Biochemist: The target is a PAAR domain-containing protein from Acinetobacter: MATPYITIGCPTSGGGKVISGNSMFLIDGIPVACVGDKATCPTHKVVATIVSGDPYMQIFGKAAARVNDSLSCGCKLLPQQNLVVQDNGGGSAQSSSASKAR

The starting antibody Fv, numbered sequentially along each chain, is: VH: QVQLVQSGAEVKETGESLNISCKVSGNSSTRNIISWVRQMPGNGLEWMGRIYIGNSATNYRPSFQGHVTISADKSTSTAYLQWRSLKASDTAMYYCARDEFNYRDGRIEQIGFDIWGQGTMVTVSS VL: EIVMTQSPLTLPVTPGAPASISCRSSQSRLEGNAKILVDWYLQKPGQSPQLLIYLTSKRFSGVPDRFSGSGSGTDFTLKISRVEAEDVGVYYCMQDLENADFGQGTRLEIK

In silico complex, binder last:
Amino acid sequence: MATPYITIGCPTSGGGKVISGNSMFLIDGIPVACVGDKATCPTHKVVATIVSGDPYMQIFGKAAARVNDSLSCGCKLLPQQNLVVQDNGGGSAQSSSASKAR
Amino acid sequence: QVQLVQSGAEVKETGESLNISCKVSGNSSTRNIISWVRQMPGNGLEWMGRIYIGNSATNYRPSFQGHVTISADKSTSTAYLQWRSLKASDTAMYYCARDEFNYRDGRIEQIGFDIWGQGTMVTVSS
Amino acid sequence: EIVMTQSPLTLPVTPGAPASISCRSSQSRLEGNAKILVDWYLQKPGQSPQLLIYLTSKRFSGVPDRFSGSGSGTDFTLKISRVEAEDVGVYYCMQDLENADFGQGTRLEIK
């Protein structure tokens, strides 16, 4: 259905958001986040680091972060609504949260 | 067919400035991330840095940062490699190469340098 | 920055014989469960480099199937099952962790 990659602005389970990404790799004009990128976390009162990603999906040697990948604070990365969703059978693709059904 | 077309060979003296170019030619629908690679006479390949033409974001090998400037013109799909003051040790062949990715079946694959320019020979005499 | 070390540096080969080139990285990449992934490039005499193998083992479009790549951890190998005269040139391994790091090159020669 949709590609579960994380971009800047994606929410976290701790009520925060992703605040950094790779400015050279954009999906729908938004930088993709990788291991080492940062997210705010109001629950833990920190700026957390993304610590897990897709080991086979590397962008300049950094694993791309996915929905449910982990932050250093223990929170999880969540999908951003209305991002690019792939494969609409006859249309363009975009990645999004589970809010898009085909 | 997508090609990287580089500017012609240069013969310069130490202390002169230089700007060489790499134009993305043809119908490209992919992102244009261009790396510069140096090859000194008789030596191997040495990556210098890269630029995303779309937003001019750059990444330099630290040893080259401050010694060259990498820039781009989005309107002409052209990347540039620039020296403010050439040294004799800048004598080399300079390649541009496209950093390519596949985005297929919801997966990102980094292909690497799939297309290379023809090279620009730069000769710097004292 | 990761140092990529190739061996041998010069490889004389009889036409039709197999060839094997080794590439070793200075460290194994385990951050965020990522691993070192290697490209292989060939620079024929007087030409620009060309991509042969990416993601350690995937042949690039148009590359003959006599070329194969393998490896994991710090040790990577390019194999040519039957060397042809057109295979002469310098072979480079490369890995990319924000900086693209090439090996020093292996010159394949016909003896």

Structural biologist: All structures here are modelled, so every effect on binding is predicted rather than measured.

Biochemist: The first trial changes heavy phenylalanine 101 to glycine and heavy isoleucine 108 to leucine. What happens?

Structural biologist: Computed binding goes down sharply. Originally, both CDR-H3 residues rest against target Phe25 and Ile59, with Phe101 also reaching Phe60 and Ile108 reaching Tyr5. The variant has no reliable pose. Losing a ring from this hydrophobic patch probably hurts, though either change could contribute.

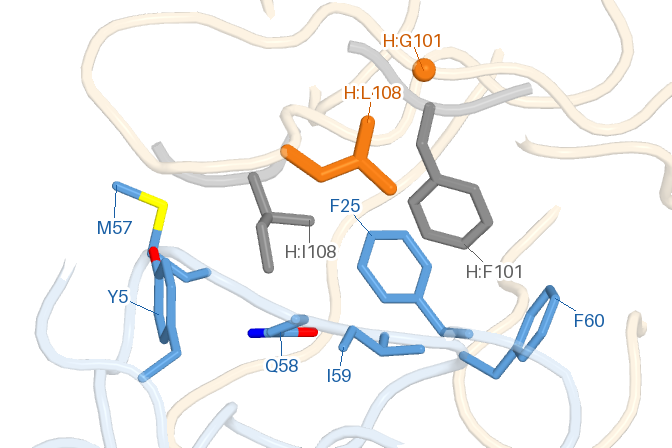
Heavy phenylalanine 101 to glycine and isoleucine 108 to leucine, overlaid on the earlier pose near target Phe25, Ile59 and Phe60, with old side chains gray, new ones orange and target residues blue. Here and below, any dashes link polar atoms that lie close in one sampled model; a bond that most other predictions lack is treated as absent in the text.

Biochemist: What about light leucine 37 to threonine?

Structural biologist: Computed binding goes down. This CDR-L1 leucine lies against target Gln58, and shorter, more polar threonine may cover it poorly, but the new pose is uncertain.

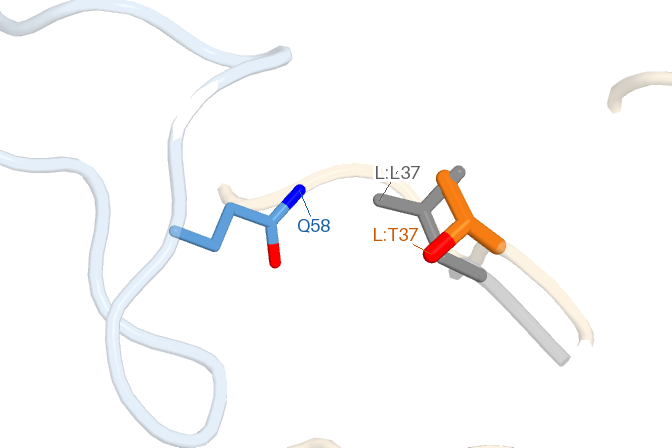
Light leucine 37 to threonine, beside target Gln58.

Biochemist: Heavy phenylalanine 101 to valine, with light aspartate 96 to valine?

Structural biologist: Down goes computed binding. Val101 keeps target Phe25 but misses Ile59 and Phe60. In CDR-L3, Val96 still meets target Phe60 but loses the backbone hydrogen bond to Gly61, while light Leu97 leaves target Lys62.

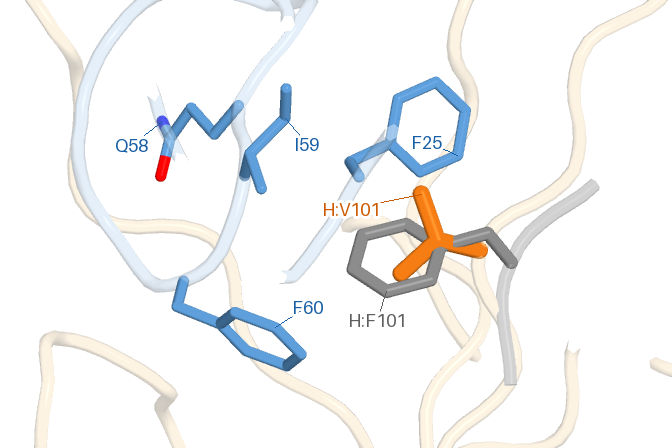
Heavy phenylalanine 101 to valine, near target Phe25, Ile59 and Phe60.

Biochemist: And heavy phenylalanine 101 to alanine, with light leucine 37 to threonine?

Structural biologist: Computed binding goes far down, and no dependable pose emerges. Thr37 alone costs less, suggesting that alanine adds damage because a methyl group cannot replace the ring across target Phe25, Ile59 and Phe60.

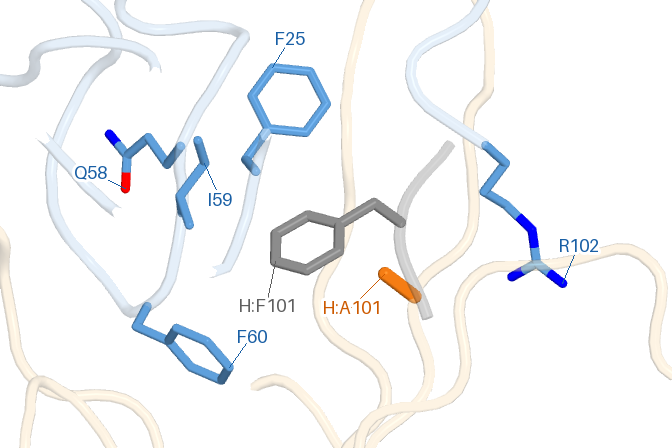
Heavy phenylalanine 101 to alanine, near target Phe25, Ile59 and Phe60.

Biochemist: How does heavy arginine 31 to lysine fare?

Structural biologist: It sends computed binding down. In CDR-H1, arginine leans on target Phe25 and hydrogen-bonds to the Leu26 backbone. Lysine holds no lasting contact, so positive charge alone appears insufficient.

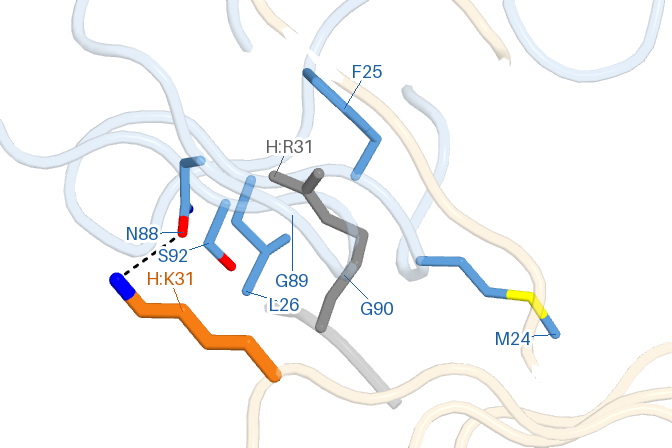
Heavy arginine 31 to lysine, near target Phe25 and Leu26.

Biochemist: Light lysine 35 to isoleucine, with light leucine 37 to phenylalanine?

Structural biologist: Computed binding goes up, and this becomes the baseline. Ile35 preserves the backbone hydrogen bond to target Gln58 and adds packing against Pro55 and Tyr56. Phe37 keeps Gln58 and also reaches Tyr56. Nonpolar side chains plausibly suit those target rings, although the changes share the credit.

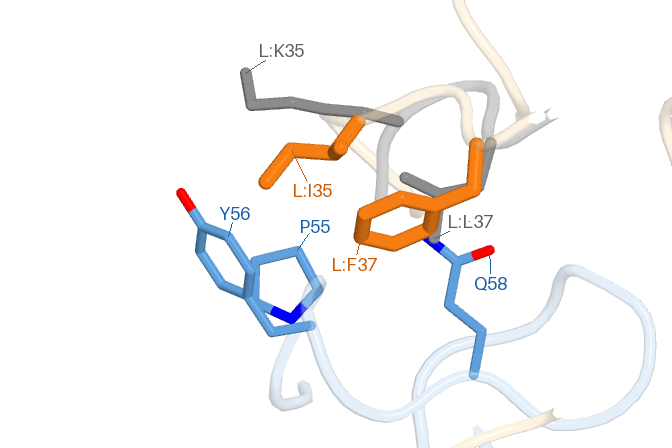
Light lysine 35 to isoleucine and leucine 37 to phenylalanine, beside target Pro55, Tyr56 and Gln58.

Biochemist: Next comes heavy arginine 31 to phenylalanine, with heavy phenylalanine 101 to threonine.

Structural biologist: Computed binding goes down steeply, without a trustworthy pose. Both original residues touch target Phe25. Phenylalanine lacks arginine's hydrogen-bonding group, and threonine offers little hydrophobic surface, so either could matter.

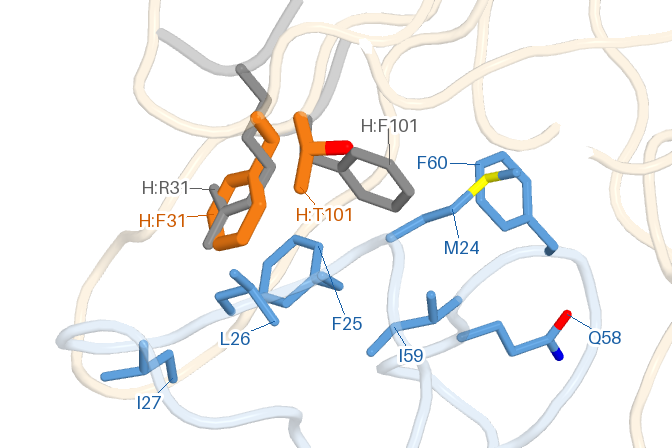
Heavy arginine 31 to phenylalanine and phenylalanine 101 to threonine, overlaid on the earlier pose near target Phe25, Leu26 and Phe60.

Biochemist: What does heavy arginine 50 to histidine do?

Structural biologist: It takes computed binding a long way down. Both residues contact target Met24 and Phe60 from CDR-H2, so the contacts don't explain it. Arginine's reach, or its charge near an aromatic ring, might matter.

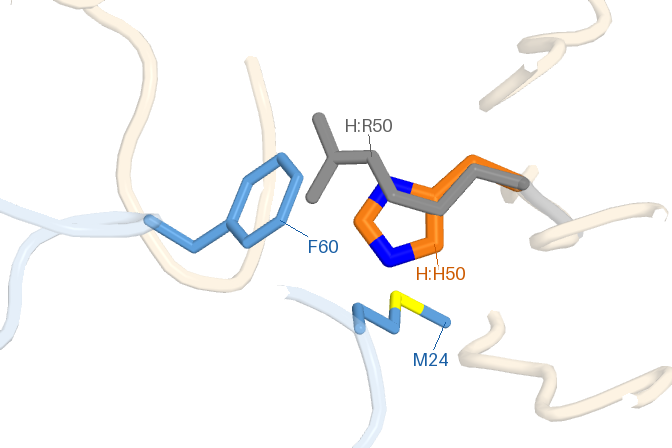
Heavy arginine 50 to histidine, beside target Met24 and Phe60.

Biochemist: Heavy arginine 31 to tryptophan, with heavy tyrosine 52 to leucine?

Structural biologist: Computed binding goes down. Trp31 finds no stable partner, and Leu52, in CDR-H2, retains target Met24 but loses Leu26. The pose also moves, with heavy Ala57 meeting target Ser23, which complicates assigning a cause.

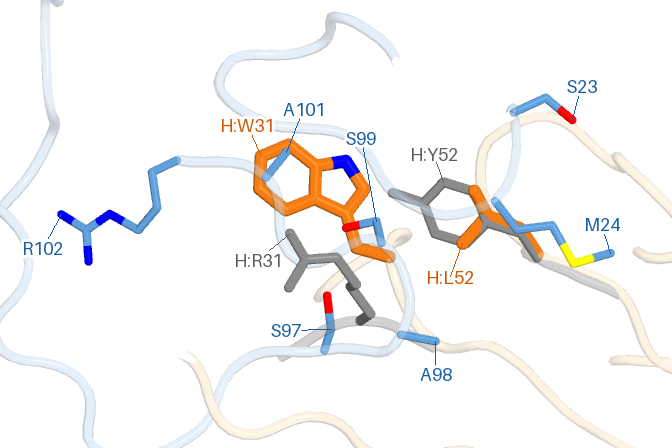
Heavy arginine 31 to tryptophan and tyrosine 52 to leucine, with the old binder overlaid on the new pose near target Ser23 and Met24.

Biochemist: And heavy arginine 31 to glutamate, with light aspartate 96 to glutamate?

Structural biologist: Computed binding holds about level, so the baseline stays. Glu31 only grazes target Ala101 and Arg102. Glu96 keeps target Phe60 without the Gly61 bond, and light Glu98 loses its packing on target Lys62. New contacts may compensate: heavy Phe101 with target Lys100, and heavy Tyr103 with target Tyr5 and Ala98.

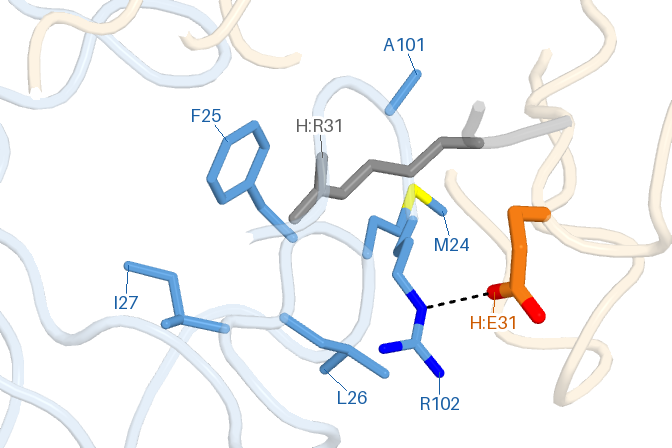
Heavy arginine 31 to glutamate, with target Phe25, Leu26, Ala101 and Arg102.

Biochemist: Heavy threonine 58 to isoleucine, with heavy isoleucine 108 to proline?

Structural biologist: The pair brings computed binding down. Heavy position 58 just brushes target Met24 either way. Pro108 touches target Phe25 and Met57 but loses Ile59 and Tyr5, including a backbone hydrogen bond to Tyr5, perhaps because proline lacks an amide hydrogen. Light Ile35 and Phe37 also lose target Pro55 and Tyr56, respectively.

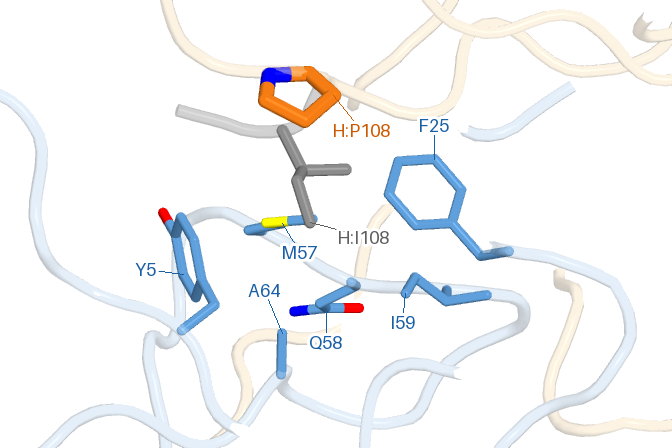
Heavy isoleucine 108 to proline, near target Tyr5, Phe25, Met57 and Ile59.

Biochemist: What about heavy tyrosine 52 to arginine, with light leucine 30 to isoleucine?

Structural biologist: Computed binding is essentially unchanged, and neither is kept. Arg52 maintains packing on target Met24 and Leu26 and hydrogen-bonds to the Met24 backbone, possibly offset by heavy Arg31 leaving target Phe25. Light position 30 stays marginal beside target Gly61.

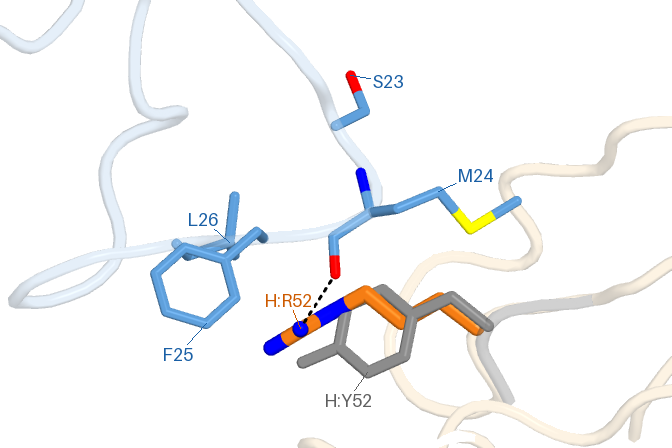
Heavy tyrosine 52 to arginine, beside target Met24 and Leu26.

Biochemist: Light phenylalanine 60 to alanine?

Structural biologist: Computed binding goes up, and Ala60 joins the baseline. Neither residue at this CDR-L2 position consistently touches the target, so contacts leave the gain unexplained.

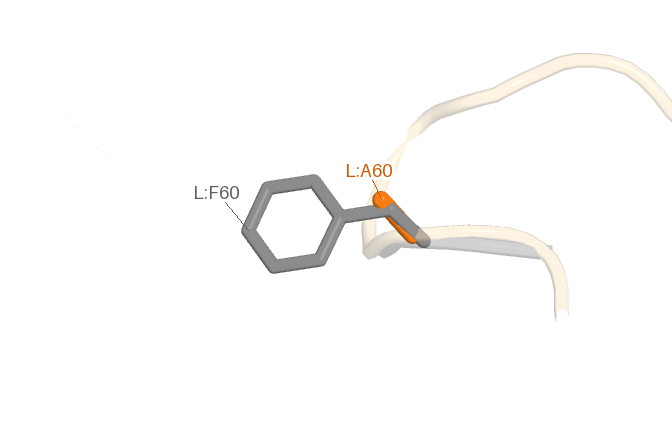
Light phenylalanine 60 to alanine, with the old binder overlaid on the new pose and no target residue close enough to draw.

Biochemist: Heavy glutamate 100 to tyrosine, with heavy glycine 106 to asparagine?

Structural biologist: Up goes computed binding, and both CDR-H3 changes enter the baseline. Asn106 keeps glycine's backbone hydrogen bond to target Tyr5 and gives the loop a side chain against Pro4. That may help, but Tyr100 could act indirectly, although, like glutamate, it makes no regular target contact.

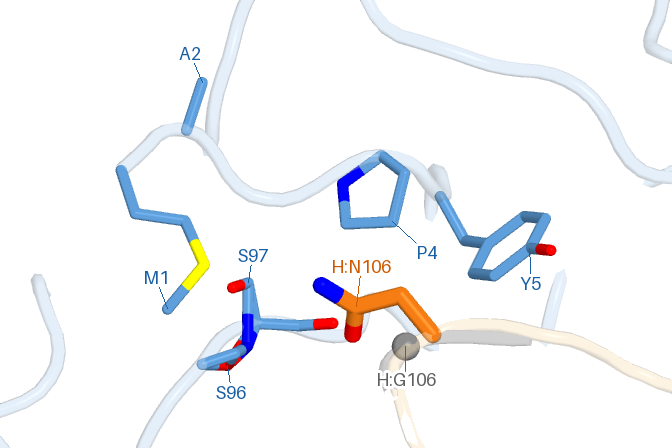
Heavy glycine 106 to asparagine, beside target Pro4 and Tyr5.

Biochemist: How about heavy glutamine 110 to methionine, with light aspartate 96 to phenylalanine?

Structural biologist: Computed binding goes down heavily, and the pose is unresolved. Both original residues flank target Phe60, and Gln110 hydrogen-bonds to its backbone. Methionine cannot reproduce that amide's bonding, and phenylalanine may crowd the site.

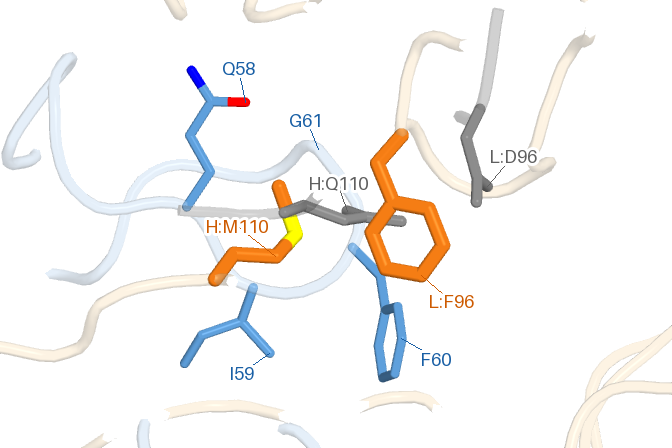
Heavy glutamine 110 to methionine and light aspartate 96 to phenylalanine, near target Phe60 and Gly61.

Biochemist: Heavy arginine 107 to lysine, with light phenylalanine 37 to isoleucine?

Structural biologist: Computed binding goes well down, by a large margin. Lys107, like arginine, touches target Met57, though heavy Ile108 loses that contact. Ile37 keeps target Gln58 but gives up Tyr56. This fits a useful role for the ring without isolating it.

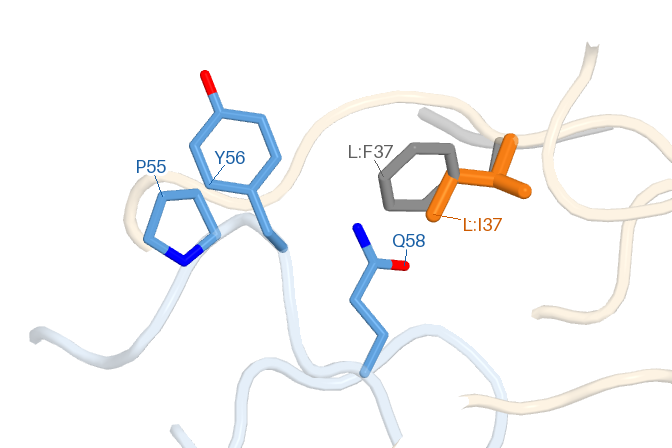
Light phenylalanine 37 to isoleucine, near target Tyr56 and Gln58.

Biochemist: And heavy asparagine 55 to aspartate, with light phenylalanine 37 to serine?

Structural biologist: Computed binding goes down drastically, leaving no credible pose. In CDR-H2, Asn55 hydrogen-bonds to the target's Ser23 backbone, and aspartate lacks its donor group. Serine is probably too small to span target Tyr56 and Gln58.

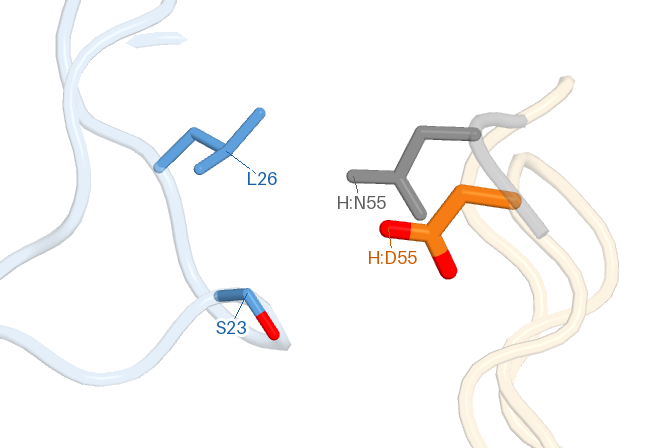
Heavy asparagine 55 to aspartate, near target Ser23 and Leu26.

Biochemist: Light aspartate 96 to isoleucine, with light leucine 97 to asparagine?

Structural biologist: Computed binding goes down. Ile96 retains target Phe60 without the Gly61 bond, and Asn97 only skims Phe60 and Gly61, whereas leucine nestles against Gly61 and Lys62. Light Phe37 also loses target Gln58, and new contacts elsewhere apparently fail to compensate.

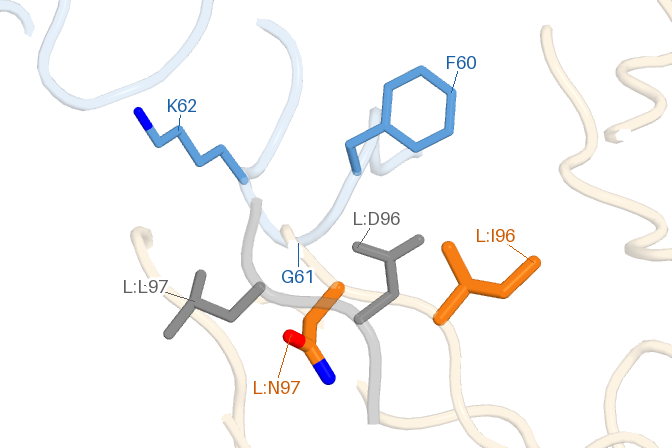
Light aspartate 96 to isoleucine and leucine 97 to asparagine, beside target Phe60, Gly61 and Lys62.

Biochemist: Which design comes out best?

Structural biologist: The one carrying light Ile35, Phe37 and Ala60 with heavy Tyr100 and Asn106. Its computed binding is far above the start, with a confidently predicted interface: VH: QVQLVQSGAEVKETGESLNISCKVSGNSSTRNIISWVRQMPGNGLEWMGRIYIGNSATNYRPSFQGHVTISADKSTSTAYLQWRSLKASDTAMYYCARDYFNYRDNRIEQIGFDIWGQGTMVTVSS VL: EIVMTQSPLTLPVTPGAPASISCRSSQSRLEGNAIIFVDWYLQKPGQSPQLLIYLTSKRASGVPDRFSGSGSGTDFTLKISRVEAEDVGVYYCMQDLENADFGQGTRLEIK

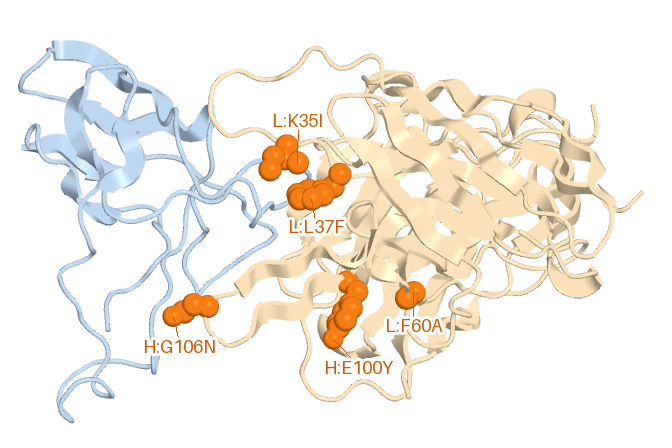
The final complex, with the target pale blue, the binder pale orange and side chains differing from the start as orange spheres.

Biochemist: So what does this target want from a binder?

Structural biologist: The predictions favor hydrophobic cover over its loops: heavy Phe101 and Ile108 on target Phe25 and Ile59, with heavy Arg50 against target Met24 and Phe60. They also favor nonpolar light Ile35 and aromatic Phe37 around target Pro55, Tyr56 and Gln58, and possibly heavy Asn106 beside target Pro4.

Around that core, they favor keeping hydrogen bonds to the target backbone, from the amides of heavy Asn55 and Gln110 and from light CDR-L3, with light Leu97 and Glu98 against target Lys62. Heavy positions 31 and 52 tolerate some substitutions, at least in pairs.

They disfavor small residues at heavy 101 or light 37, histidine at heavy 50, lysine at heavy 31, proline at heavy 108 and hydrophobic residues at light 96, although much of that evidence comes from paired changes.